Side-chain replacements in a minibinder for a TRAM domain protein

The target is a TRAM domain-containing protein from Natrialba.

Target sequence: MTAIRDELAIAVGVGDRFCVEVAQCEGTLVATHPREGSPLDIAVVEGIDQLEGVPATPVEVEIEPRIVEDYVVGRLVAVDCSTPDLP

Starting binder, the first incumbent: PAAEELDAAIEEEAEREMNAGGGTLSSKAFQRVFLIKVLRAPNIERFSLSEVIRRFAIVKRRLLRRFGRRRARFPRSTFRDFRRFLLRRRRRRQ

Predicted structure:
């Protein structure tokens, strides 16, 4: 049974997609987690083969159920989410 | 005993983080250490979410007692903020 692990994953945002600005930090693309109060930032380390450098505009990232060092892992979904969903 | 082992593991990692951060530990850094240790704990399945929240309060208090407020820089809102973060999905939409 993994109920507590599922609840913690939901709190961290696993399975959700976010439009985030990334920066390179010691060779790794990182982003501040956009969910207010999140103690874990995002390491964008999956799906990045299509990138030709550090993106200048926000990218769409999906949170994976995996942690690397002090980051939750994000997978690049799209490079062109510069217009976030705002009602 | 499992709760005490989890608490001790978190305190040890918090001390390591404090040393890596120049001798102080911010509220965000503590929350990060706590969450990572809980997510990686082999026996976490034996805990409810309420118990995890209780362990946070216990470990926070122990760190404040052990290191003092100059080194453990936890605002009074630290517990409330972490609890709200963990329970965010439980808030209902209107």
């Amino acid at each position: 049974m993994t109920a507590i692990r599922d609840e913690l994953a939901i709190a961290v945002g696993v399975g959700d997609r976010f439009c985030v600005e990334v920066a390179q930090c010691e060779g790794t693309l990182v982003a501040t987690h956009p969910r207010e109060g999140s103690p874990l930032d995002i390491a964008v380390v999956e799906g990045i083969d299509q990138l030709e450098g550090v993106p200048a505009t926000p990218v769409e990232v999906e949170i994976e159920p995996r942690i690397v060092e002090d980051y939750v892992v994000g997978r690049l979904v799209a490079v062109d989410c510069s217009t976030p969903d705002l009602p | 005993p499992a709760a005490e082992e989890l608490d001790a593991a978190i305190e040890e990692e918090a001390e390591r983080e404090m040393n890596a951060g120049g001798g102080t530990l911010s509220s965000k850094a503590f929350q990060r250490v706590f969450l990572i240790k809980v997510l990686r704990a082999p026996n976490i399945e034996r805990f409810s979410l309420s118990e995890v929240i209780r362990r946070f309060a216990i470990v926070k208090r122990r760190l404040l007692r052990r290191f003092g407020r100059r080194r453990a820089r936890f605002p009074r809102s630290t517990f409330r903020d972490f609890r709200r973060f963990l329970l965010r999905r439980r808030r209902r939409r209107q």

All structures here are predicted, and every outcome comes from scoring those modelled interfaces, with nothing measured.

Binder F85, in helix 4, rests against target A11, V12, S38 and P39. What does F85S do?

Result: The variant scores far below the incumbent and is dropped. The model can no longer place the binder with confidence. Serine is small and polar, so it probably leaves bare a patch that the ring covered.

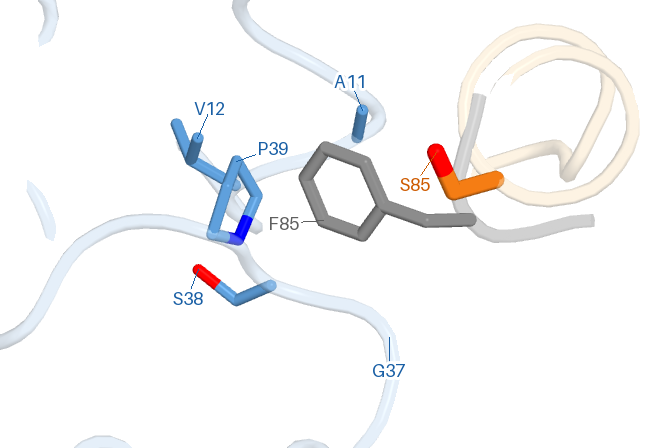
F85S near target A11, V12, S38 and P39, with the old side chain gray, the new one orange and target residues blue. Here and below, any dashes link polar atoms that lie close in one sampled model; the text counts only contacts that most of the models share.

Binder Q31, in helix 2, lies against target P39. How does Q31S compare?

Result: The two are about level, and the incumbent stays. Serine still touches P39, which suggests that glutamine's extra length adds little.

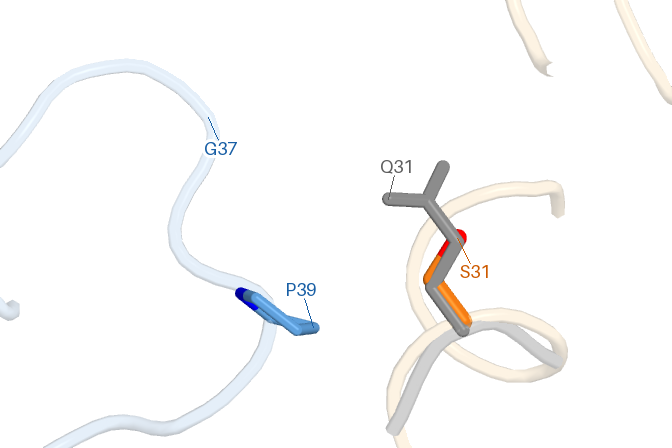
Q31S beside target G37 and P39.

Binder R32, also in helix 2, contacts target P39, L40 and D70. What follows from R32K?

Result: The score is essentially unchanged, so arginine is kept. Lysine gives up P39, still touches L40 and D70, and forms a salt bridge with D70. The loss and gain may cancel.

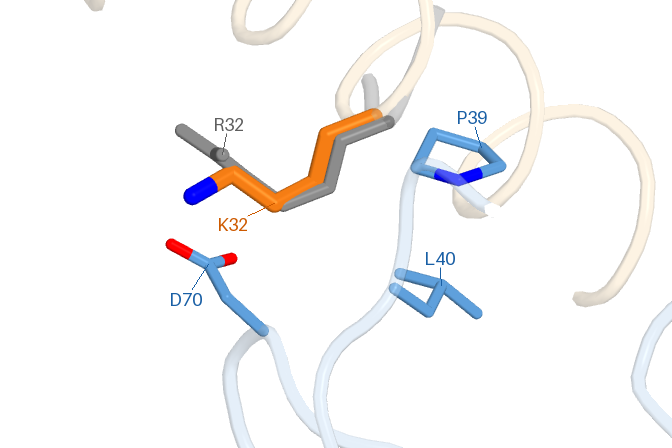
R32K with target P39, L40 and D70.

Binder loop residue I44 touches target I4 and R5, while binder F85 covers target A11, V12, S38 and P39. How do I44V and F85Y fare together?

Result: The pair is superior by the score and becomes the incumbent. Valine retains I4 and R5. Tyrosine trades V12 for G37 and adds a hydrogen bond to the backbone of target A11. A ring that can also hydrogen-bond is a plausible advantage, but this variant cannot separate the two replacements.

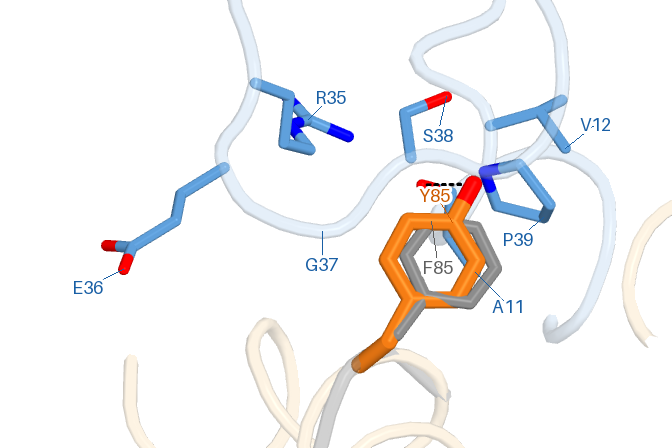
F85Y with target A11, V12, G37, S38 and P39.

Binder L39, in helix 2, sits against target L8 and I67, and its backbone hydrogen-bonds to target R5. What is the effect of L39F?

Result: It roughly ties with the incumbent and is not adopted. Phenylalanine keeps the same partners and the hydrogen bond, so the ring apparently fits without reaching anything new.

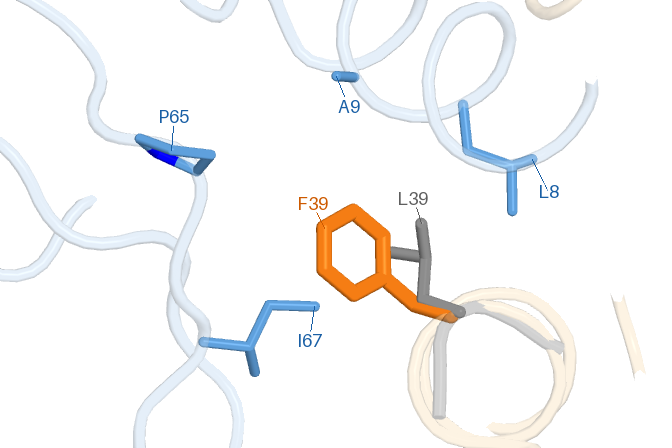
L39F near target L8 and I67.

In the incumbent, binder I36 of helix 2 meets target L40, I67 and D70. Where does I36Y rank?

Result: This variant is far inferior by the score and is discarded. Its predicted placement is unreliable, so no new contacts can be read. The space may suit a compact branched side chain and be too tight for tyrosine.

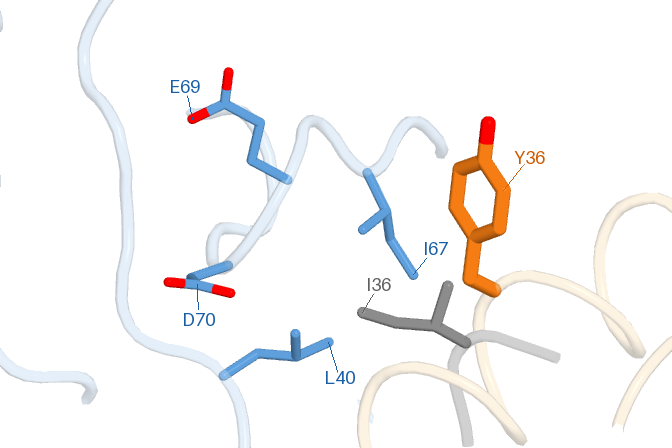
I36Y among target L40, I67 and D70.

Binder K28, in helix 2, touches target P39 and forms a salt bridge with target D41. Binder V44 contacts target I4 and R5. What happens with K28N and V44D combined?

Result: The combination scores below the incumbent, and neither replacement is kept. Asparagine only grazes target S38 and P39, and aspartate makes no lasting contact. Binder E45 loses target R5 and binder L49 loses target I4, although binder V38 gains target L8. The missing salt bridges or a charge beside nonpolar I4 could be responsible, and the blame cannot be assigned to either replacement alone.

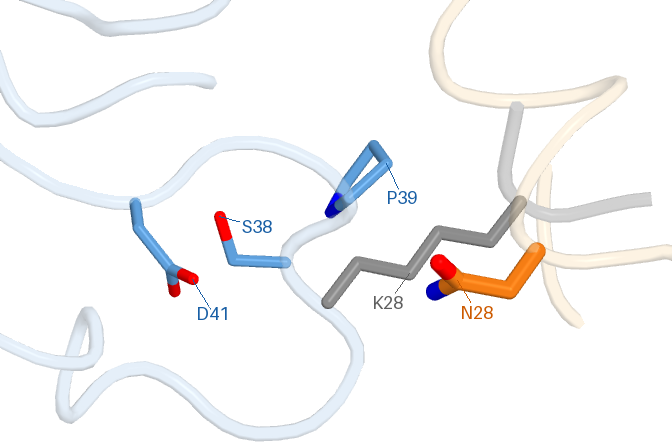
K28N near target S38, P39 and D41.

Binder V44 lies against target I4 and R5. How does V44W perform?

Result: It scores far below the incumbent, so valine stays. Tryptophan touches I4 and R5 and also reaches target L8, but the backbones of binder L39 and A41 lose their hydrogen bonds to R5. The bulky ring probably displaces the loop, costing more than the added contact returns.

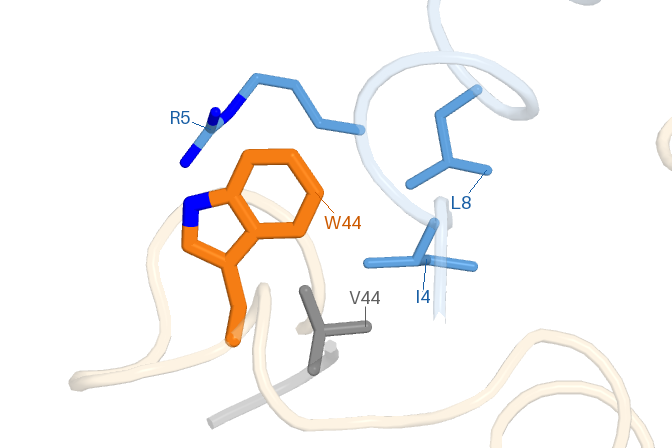
V44W with target I4, R5 and L8.

Binder L49, in helix 3, touches target I4. What comes of L49I?

Result: The score hardly moves, and leucine remains. Isoleucine holds I4 and also touches target E7. These equally sized nonpolar side chains seem to serve alike.

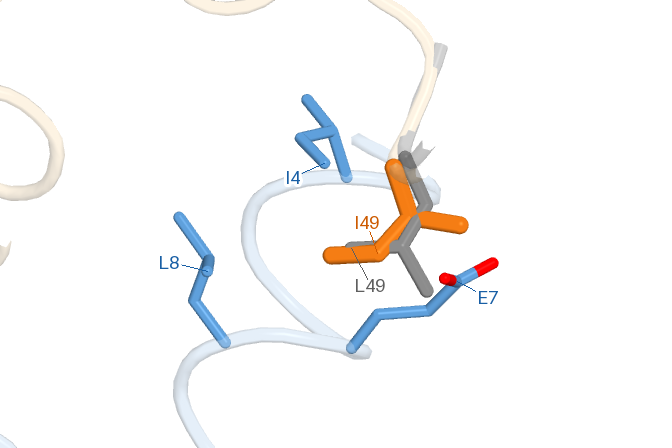
L49I beside target I4 and E7.

Binder L86, in helix 4, only brushes target L8 and A11. What does L86F bring?

Result: The variant is far inferior by the score and is set aside, with no dependable model of the complex. Leucine's faint contacts do not explain so large a drop. The ring might crowd the interface or disturb the binder's own packing.

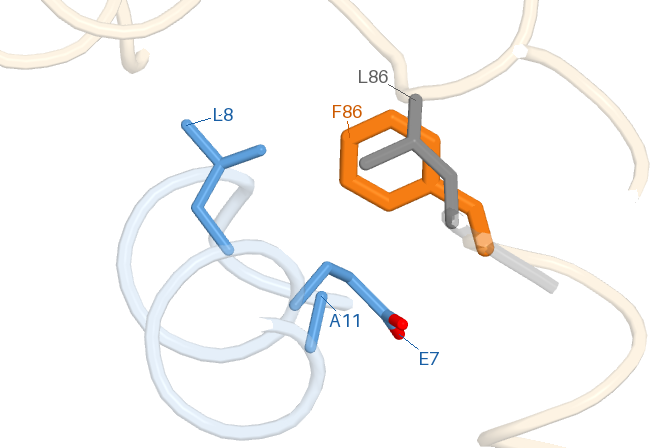
L86F near target L8 and A11.

Binder Q31 still rests on target P39. How does Q31W compare with the incumbent?

Result: Tryptophan scores far below glutamine and is rejected. The prediction no longer settles on a trustworthy arrangement. Since serine is tolerated here, too much bulk beside the target's loop is a likely cause.

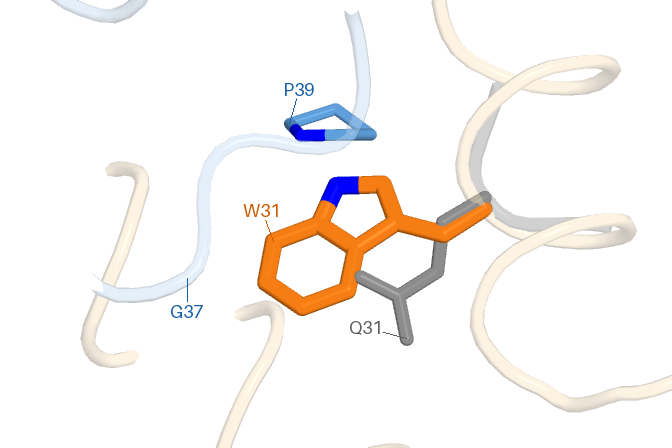
Q31W beside target G37 and P39.

Binder L39 contacts target L8 and I67, with a backbone hydrogen bond to target R5. What is the outcome of L39W?

Result: Superior by the score, this variant becomes the incumbent. Tryptophan keeps those interactions and adds target A9, V12 and P65, while binder E45 loses its packing against R5. The double ring seems to span a nonpolar surface between the target's helix and strand that neither leucine nor phenylalanine fully covers.

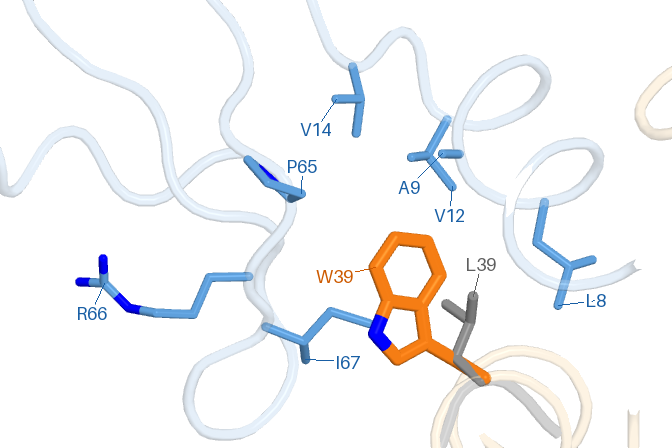
L39W with target L8, A9, V12, P65 and I67.

Binder loop residue E45 forms a salt bridge with target R5. What does E45D do?

Result: The variant is about even with the incumbent, and glutamate stays. Aspartate keeps the salt bridge and hydrogen-bonds to the backbone of target I4 and R5. Elsewhere, binder L35 gains target L8 and binder R88 loses its packing against target R35. Either acid appears able to pair with R5.

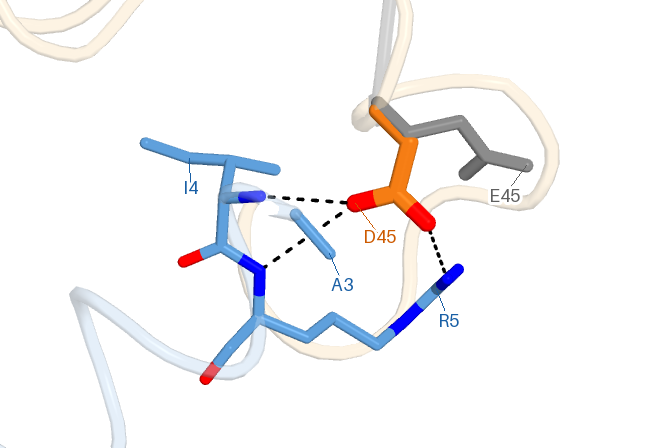
E45D near target I4 and R5.

Binder Q31 has target P39 as its partner. How does Q31Y fare?

Result: It scores below the incumbent and is dropped. Tyrosine touches P39, but neighbouring binder R32 no longer does. As with tryptophan, a ring probably crowds this spot, though the penalty is smaller.

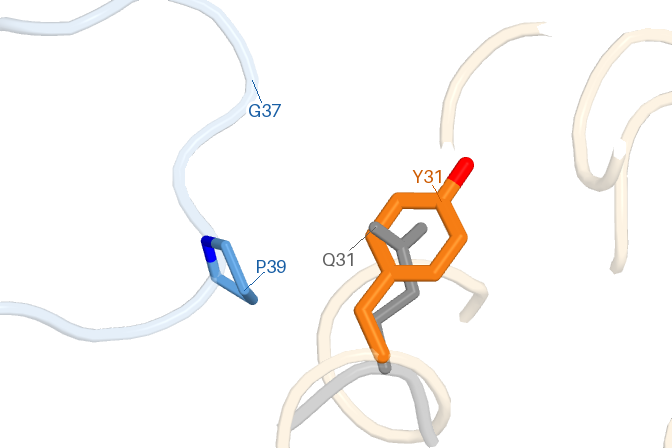
Q31Y beside target G37 and P39.

Binder R89, in helix 4, now makes only glancing contact with target E7. What follows from R89Y?

Result: The variant scores above the incumbent and takes its place. Tyrosine lies against target R35, while binder R88 moves off R35, ending a close approach of two positive charges. Aromatic rings pair well with arginine, so both the new contact and the eased repulsion may help.

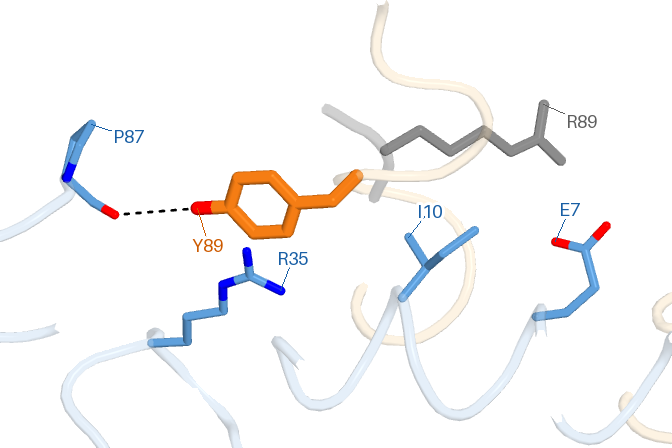
R89Y with target E7, I10 and R35.

Binder Y85 hydrogen-bonds to the backbone of target A11 and touches A11, G37, S38 and P39. Binder R88, also in helix 4, just skims target E36. How do Y85L and R88Y do together?

Result: The pair is inferior by the score, and neither is kept. Leucine retains only A11 and P39 and loses the hydrogen bond, while Y88 finds no stable partner. Reduced coverage at position 85 would agree with the serine result, but R88Y may contribute too.

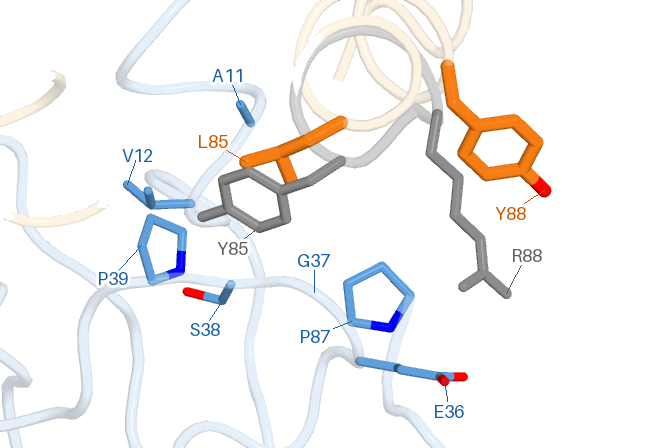
Y85L and R88Y near target A11, E36, G37, S38 and P39.

Binder V44 now touches only target I4. What is the effect of V44I, a return to the starting residue?

Result: Isoleucine scores above valine and is carried forward. It contacts both I4 and R5 of the target, although binder K28 loses its salt bridge with target D41. The extra carbon probably improves packing without tryptophan's disruption. This also suggests that F85Y drove the earlier paired gain, though the surrounding sequence has since changed.

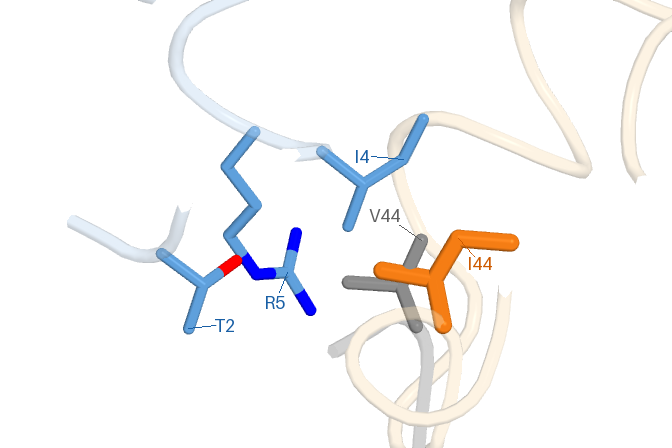
V44I with target I4 and R5.

This incumbent is the best design overall. It differs from the start by L39W, F85Y and R89Y, scores far above it, and has a confidently predicted interface.

Final binder: PAAEELDAAIEEEAEREMNAGGGTLSSKAFQRVFLIKVWRAPNIERFSLSEVIRRFAIVKRRLLRRFGRRRARFPRSTFRDFRRYLLRYRRRRQ

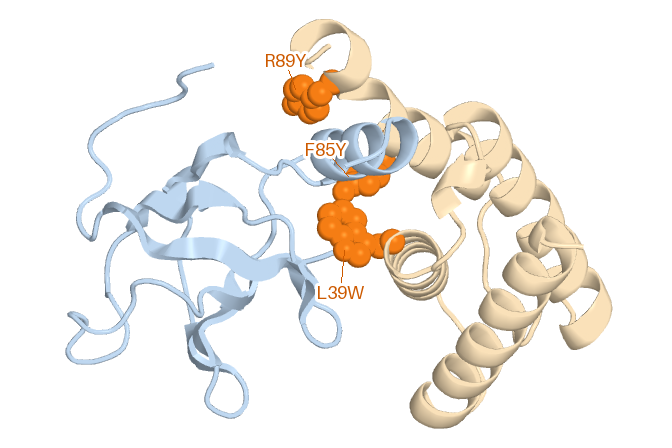
The whole final complex, with the target pale blue, the binder pale orange and the side chains that differ from the start as orange spheres.

The predictions favor aromatic side chains at particular binder positions. Tryptophan at 39 covers target L8, A9, V12, P65 and I67. Tyrosine at 85 lies across target A11 and G37 to P39 and hydrogen-bonds to the A11 backbone. Tyrosine at 89 meets target R35.

Around these, the models favor medium-sized aliphatic residues: isoleucine at binder 36 against target L40 and I67, isoleucine at 44 and leucine or isoleucine at 49 against target I4, and leucine at 86. Target R5 is best left hydrogen-bonded to the binder backbone at 39 and 41, with either acid at 45 as its charged partner. Arginine or lysine serves at binder 32, near target D70, and glutamine or serine at 31.

The predictions disfavor the rings tried at binder 31, 36, 44 and 86, and serine at 85. Leucine at 85 and aspartate at 44 are also suspect, though each appears only alongside another replacement. Added bulk seems to pay only where it reaches uncovered target surface without displacing the backbone hydrogen bonds.